How does a protein get a grip on a sheet where oily rings lie among negative charges? The site here, on a CDP-alcohol phosphatidyltransferase from Alistipes (possibly just one domain of it), mixes phenylalanines and a tryptophan with a generous scattering of glutamates. The rings favor being covered, while the glutamates resist losing their water unless they get a polar partner in return.

The target sequence: MYTTAYNQFAKEIAHYITYHCDGVNEGFEIFHDGYIAFVNYEAEYREVRGGDSYCGMWEMASELVSERTTVEAVWDEKGNEYPEIAEALQILLN

The starting binder, a nanobody: QVQLVESGGGLVQAGGTLKLSCAASGSTSSIKYMAWYRQAPGKQRELVASILSSGSTHYADSVKGRFTISKDNAENTLYLRMNSLKPEDTAVYYCKAFSRDGSRYNSYWGQGTQVTVSS

All structures and binding outcomes here are computed, and none has been measured. Numbering runs sequentially along each chain, without an antibody numbering scheme.

In the starting model, the binder's loops gather around target F38. K32 and Y33 reach it from CDR1, L52 from CDR2, and F98 and Y105 from CDR3. Binder framework residues Y37, Q44, R45 and L47 lie along the target loop from E77 to G79. Each step edits the working design, the best so far, and is compared with it.

The first step modifies the binder through S53->N + R100->F, and its predicted affinity rises. In CDR2, N53 only grazes target E26, as the serine did. In CDR3, R100 had a faint contact with target E42, and F100 has no steady partner. These contacts don't explain the gain, but both edits enter the working design.

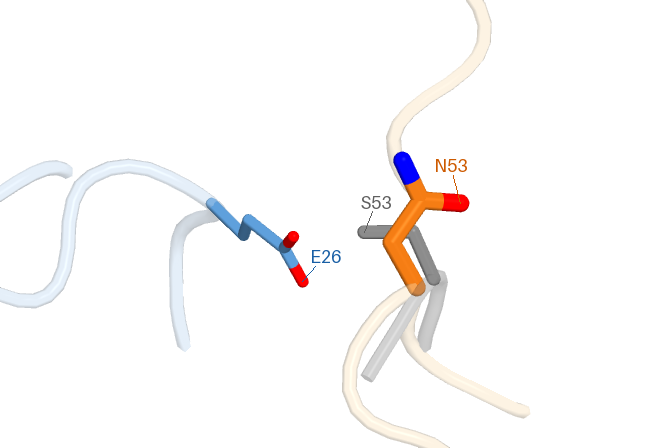
S53->N beside target E26, with the old side chain in gray, the new one in orange and the target in blue. Only one of the repeated predictions is pictured each time, with dashes for its possible hydrogen bonds; the text counts only contacts that most of the models share.

The Y33->F + H58->Y variant shows sharply reduced binding in the prediction, with no reliable placement on the target. In the working design, Y33 lies against target E29, F38 and W75 and hydrogen-bonds to E29, while H58 in CDR2 rests on target F31. Phenylalanine lacks the hydroxyl for that bond, and tyrosine is bulkier than histidine. Either could matter, and neither edit is kept.

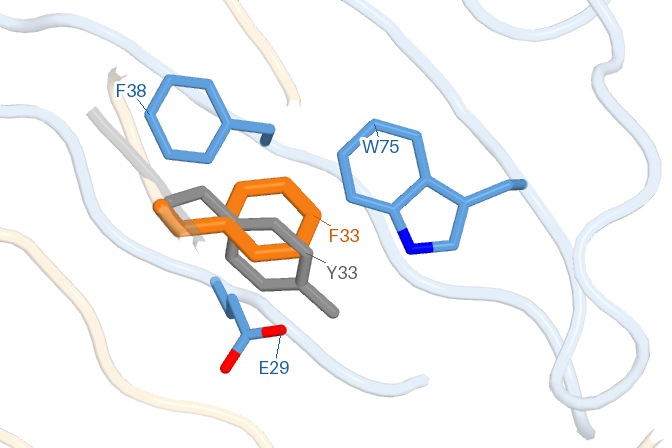
Y33->F with target E29, F38 and W75, the variant overlaid on the earlier pose.

Next comes Y33->D + F98->L + Y105->E, and binding drops steeply, per the model, which cannot settle on a complex. Three aromatic rings go at once, including F98, which spans target F38, E72, A73 and W75. Y105 had been hydrogen-bonding to target N40 and leaning on E72. The new acids would sit near target E29 and E72, so repulsion plausibly compounds the lost packing.

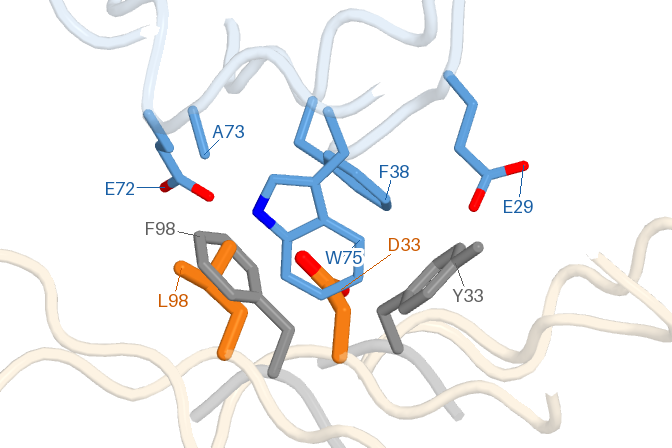
F98->L and Y33->D among target E29, F38, E72, A73 and W75.

According to the prediction, H58->Y + F98->L binds far worse than the working design, and its pose is uncertain. Leucine is still hydrophobic, but may not cover target F38 and W75 as a flat ring does. Tyrosine may fit poorly against target F31. Both edits have so far appeared only in company, so the blame can't be divided.

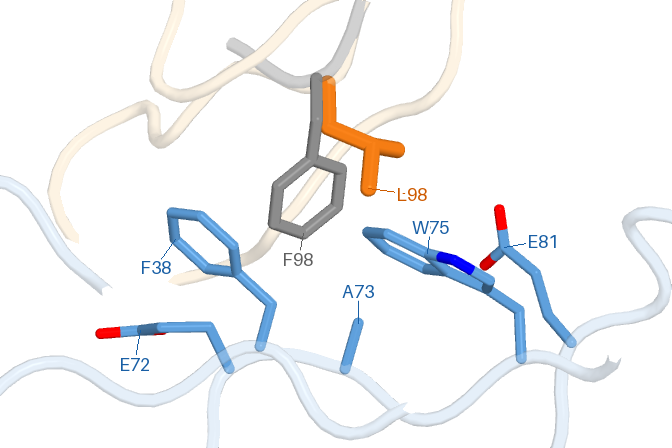
F98->L with target F38, E72, A73, W75 and E81, the variant overlaid on the earlier pose.

In silico, the affinity of N53->P + Y105->F declines greatly, and no trustworthy arrangement emerges. N53 had little contact to lose, but proline restricts the backbone and could reshape CDR2. F105 keeps a ring while giving up the hydroxyl that can bond to target N40. The working design stays as it is.

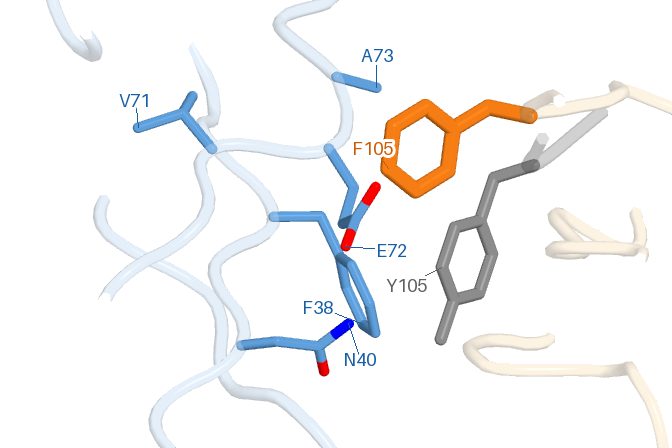
Y105->F with target F38, N40, V71, E72 and A73, the variant overlaid on the earlier pose.

With K32->M + S54->Y, predicted affinity falls a long way, and the binder's position becomes doubtful. Methionine could mimic the way K32 lies on target F38, but it removes a positive charge facing an acidic surface. At 54, a large ring replaces a serine that only brushed target E26, and CDR2 may not accommodate it.

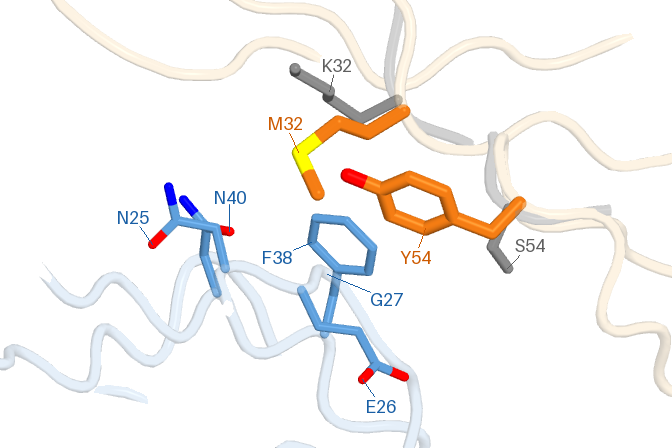
K32->M and S54->Y near target N25, E26, G27, F38 and N40.

The N53->R + S107->D variant shows weaker predicted binding and adopts a different pose. R53 finds no lasting partner, despite the acids on offer. S107, in CDR3, had hydrogen-bonded to target E81, and an aspartate there would set one negative charge against another. That may drive the move, although D107 ends up near another target acid, E29. Both edits are dropped.

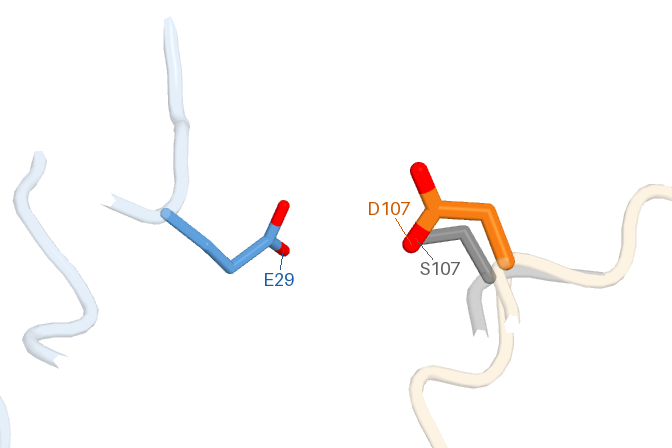
S107->D near target E29, with the old binder overlaid on the new pose.

Trying Y33->M + S107->I sends binding far down, per the model, and leaves no dependable pose. Both original side chains gave a hydrogen bond to a target glutamate, Y33 to E29 and S107 to E81. Their greasy replacements cannot, and covering those charges without a partner would probably be costly.

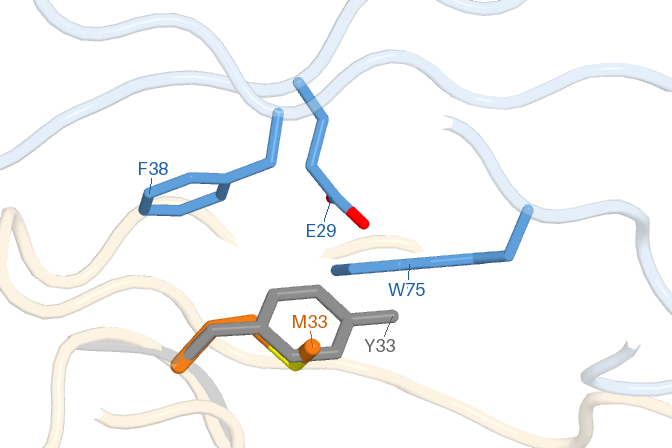
Y33->M with target E29, F38 and W75, the variant overlaid on the earlier pose.

The prediction puts Y33->T + N53->K well below the working design, without a convincing complex. Threonine has a hydroxyl but much less reach than the tyrosine that touched target E29, F38 and W75. Lysine might seem a natural partner for target E26, yet any attraction is evidently not enough to carry this pair.

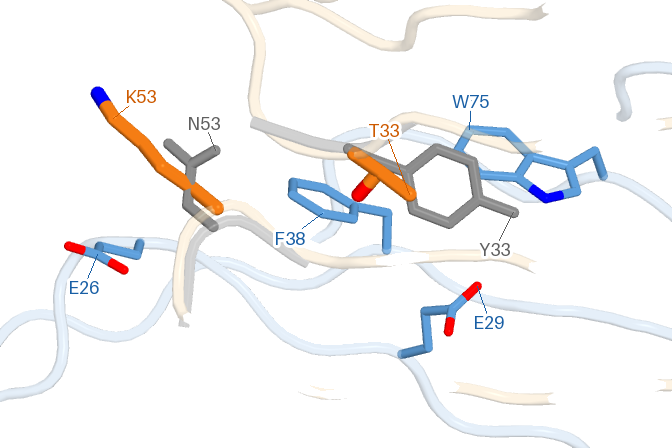
Y33->T and N53->K with target E26, E29, F38 and W75, the variant overlaid on the earlier pose.

In silico, N53->S + S54->G + S107->D suffers a large decline in affinity, and its docking is unresolved. The CDR2 edits change only glancing contacts with target E26, though glycine may loosen the loop. D107 again puts an acid where target E81 had a hydrogen-bond donor, a likely liability shared with the earlier D107 variant.

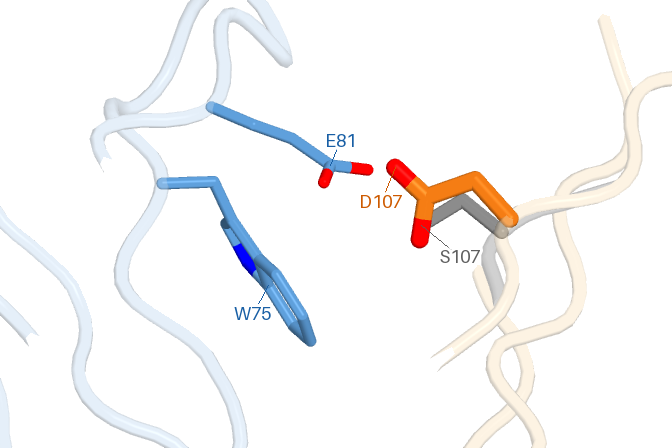
S107->D with target W75 and E81, the variant overlaid on the earlier pose.

Through K32->R + Y33->S, the binder's predicted affinity rises. Where lysine only lay against target F38, arginine keeps that contact and adds a hydrogen bond to N40 and a salt bridge with E72. Its broad, charged tip suits a spot where an amide and an acid sit together. S33 still touches target F38 but gives up E29 and W75, so the tyrosine is dispensable in this setting. The arginine's new bonds may outweigh that loss, or the serine may make useful room. The pair joins the working design.

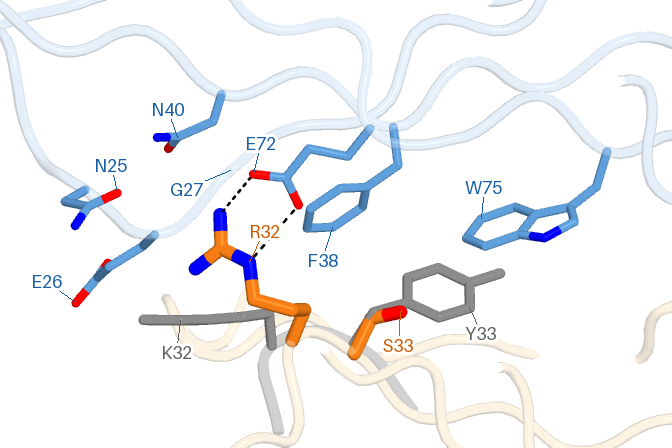
K32->R and Y33->S among target N25, E26, G27, F38, N40, E72 and W75.

The N53->Y + N106->G variant shows much poorer predicted binding, with no credible pose. N53 only skimmed target E26, and N106 in CDR3 had no regular contact, so lost contacts don't account for it. A change in loop shape is possible, from either the added ring or the flexible glycine.

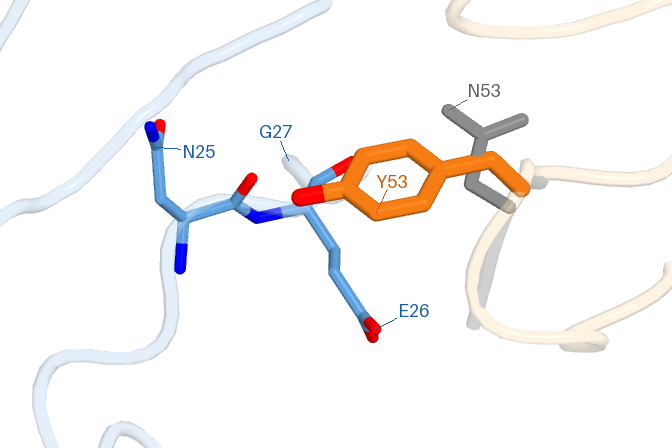
N53->Y near target N25, E26 and G27, the variant overlaid on the earlier pose.

Next is R32->N + S33->L + S107->T, and binding drops heavily, per the model. T107 preserves the hydrogen bond to target E81, and L33 reaches E29 and W75 as well as F38. But the short, neutral N32 scarcely meets target F38 and loses the bonds to N40 and E72. Extra packing at 33 apparently cannot replace what arginine supplied.

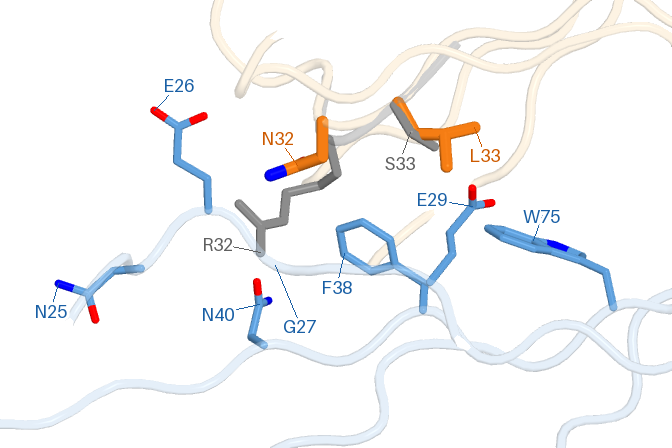
R32->N and S33->L among target N25, E26, G27, E29, F38, N40 and W75.

According to the prediction, L52->I + N53->Y + S107->N binds better than the working design. I52 lets go of target F28 but stays on E29 and F38. Y53 turns a marginal position into a real contact, lying on target G27 and F38 and hydrogen-bonding to the G27 backbone, which glycine leaves accessible. N107 keeps the hydrogen bond to target E81 and also packs against it.

Elsewhere, binder Y37 gains a hydrogen bond to the backbone of target D76, F100 settles on E72, and Y105 shifts from E72 to A73. No single edit can claim the gain, and all three are carried forward. Notice that N53->Y fared badly alongside N106->G, so an edit's companions matter.

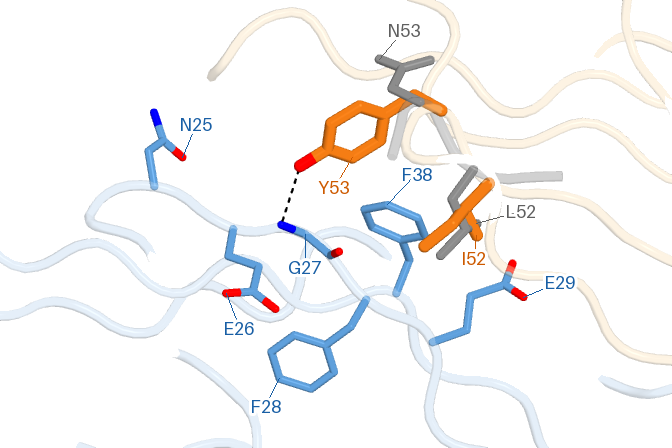
L52->I and N53->Y among target N25, E26, G27, F28, E29 and F38.

In silico, R32->W + F98->N loses a great deal of affinity. W32 covers target E29, F38 and W75 but forfeits the bonds to N40 and E72. N98 retains only W75 from the patch that phenylalanine covered. Binder Y37, F100 and Y105 find new contacts on the target's rings, while S33 leaves F38 and the hydrogen bonds from Y37 to D76 and S50 to E29 disappear. The rearrangement seems a poor trade for the polar links and the ring at 98.

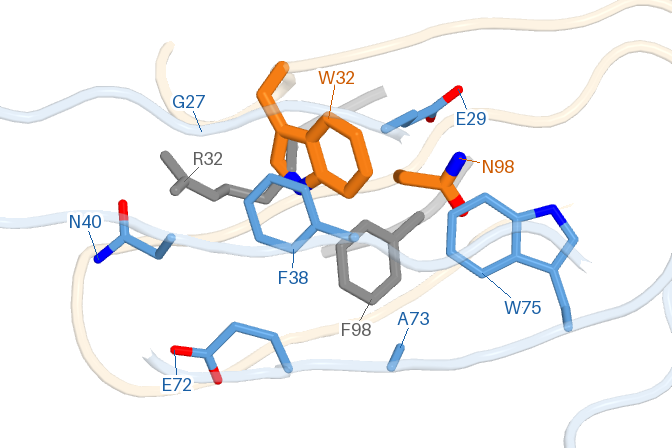
R32->W and F98->N among target G27, E29, F38, N40, E72, A73 and W75.

With S33->Y + I52->F + H58->N, predicted affinity falls sharply, and the model has no firm placement for the binder. Tyrosine sat at 33 originally, but with different neighbors. Together with F52, it may now overcrowd the space around target E29 and F38, while N58 removes the ring that rested on target F31.

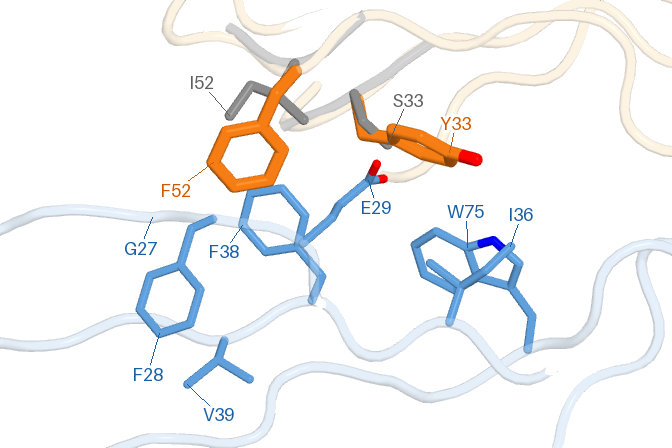
I52->F and S33->Y with target G27, F28, E29, I36, F38, V39 and W75, the variant overlaid on the earlier pose.

The S33->A + Y105->N variant shows greatly reduced predicted binding and an unreliable pose. By now Y105 lies on target A73 and E81 and hydrogen-bonds to E81, a job asparagine is probably too short to inherit. Alanine removes only a hydroxyl beside target F38, but its effect isn't tested separately.

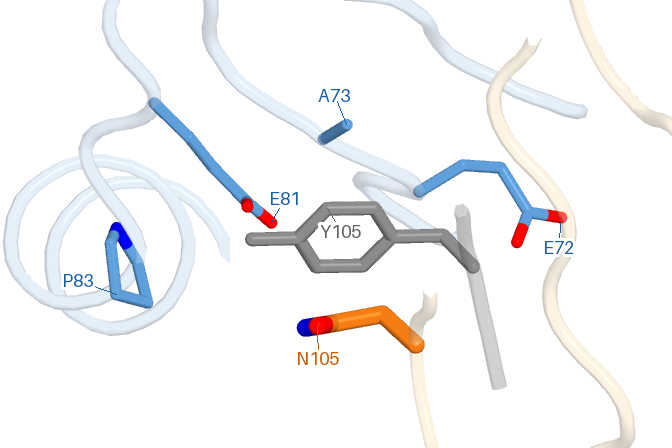
Y105->N near target E72, A73, E81 and P83.

Trying S33->I + N107->S lowers binding steeply, per the model, with no clear way of docking. Serine at 107 bonded to target E81 in earlier working designs, although it lacked asparagine's added packing. That makes the branched isoleucine, in place of a small residue against target F38, the likelier suspect.

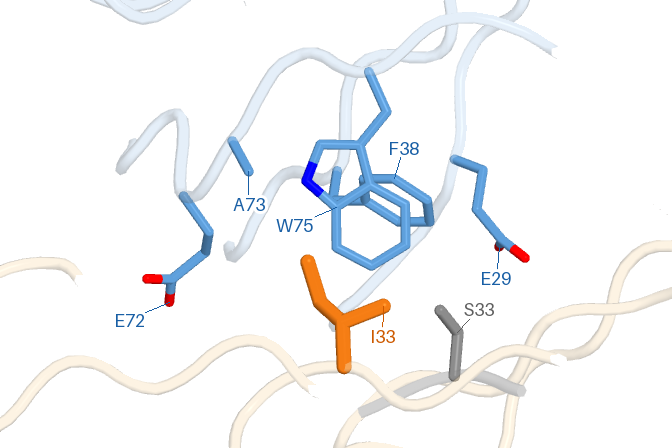
S33->I among target E29, F38, E72, A73 and W75.

According to the prediction, S33->I + K96->W + F100->H binds far worse than the working design, and the pose cannot be trusted. Besides repeating I33, it swaps a CDR3 lysine at the fringe of target W75 for a bulky neutral ring. It also makes the ring lying on target T70 and E72 smaller and more polar. Any of these could contribute, and none is kept.

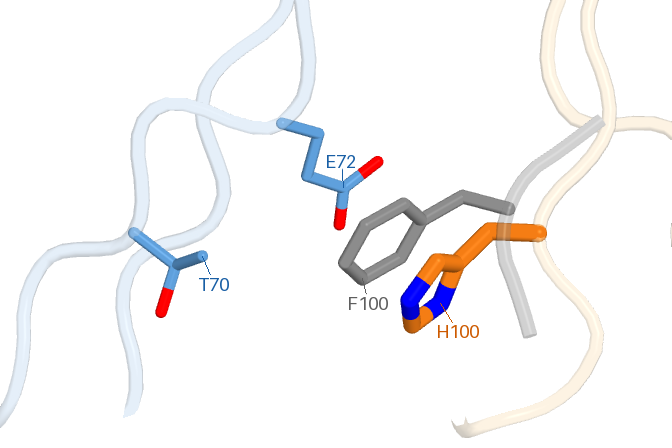
F100->H with target T70 and E72, the variant overlaid on the earlier pose.

The best design overall carries K32->R + Y33->S + L52->I + S53->Y + R100->F + S107->N relative to the start. It is predicted to bind far better than the starting nanobody, with a confidently modelled interface.

Its sequence: QVQLVESGGGLVQAGGTLKLSCAASGSTSSIRSMAWYRQAPGKQRELVASIIYSGSTHYADSVKGRFTISKDNAENTLYLRMNSLKPEDTAVYYCKAFSFDGSRYNNYWGQGTQVTVSS

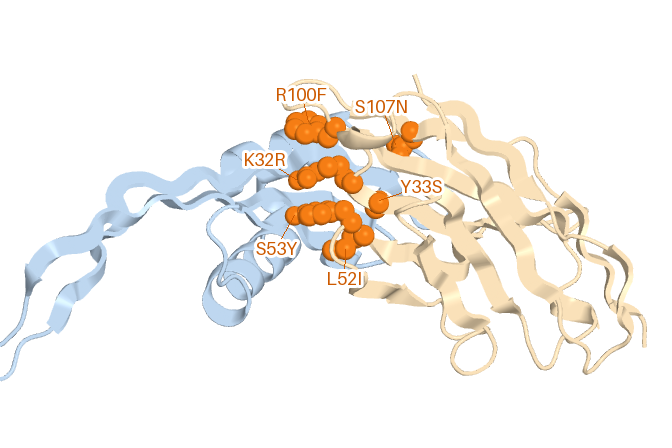
The final complex, with the target in pale blue, the binder in pale orange and side chains that differ from the start as orange spheres.

So what does this target want? The predictions favor a binder that surrounds target F38 and gives the nearby glutamates polar partners. At binder position 32 they favor arginine, which lies on F38 while bonding to N40 and E72, with a small serine beside it at 33. In CDR2 they favor isoleucine at 52, tyrosine at 53 to reach the target's G27 backbone, and the original S50 and H58 facing target E29 and F31.

In CDR3, the favored design has phenylalanine at 98 across the target's F38 and W75 patch, and another at 100 on T70 and E72. Neutral hydrogen-bond donors, tyrosine at 105 and asparagine at 107, attend to target E81. Framework residues Y37, Q44, R45, L47 and W109 hold the target stretch from D76 to G79, though no step tests them.

The predictions disfavor adding acids opposite the target's glutamates, giving up the arginine at 32, replacing the side chains at 58, 98 or 105, and adding bulk at 33 once R32 is in place. Positive charge alone is no guarantee, since neither arginine nor lysine at 53 appears in an improved variant. Every step changes several residues together, so these preferences are best supported as a combination.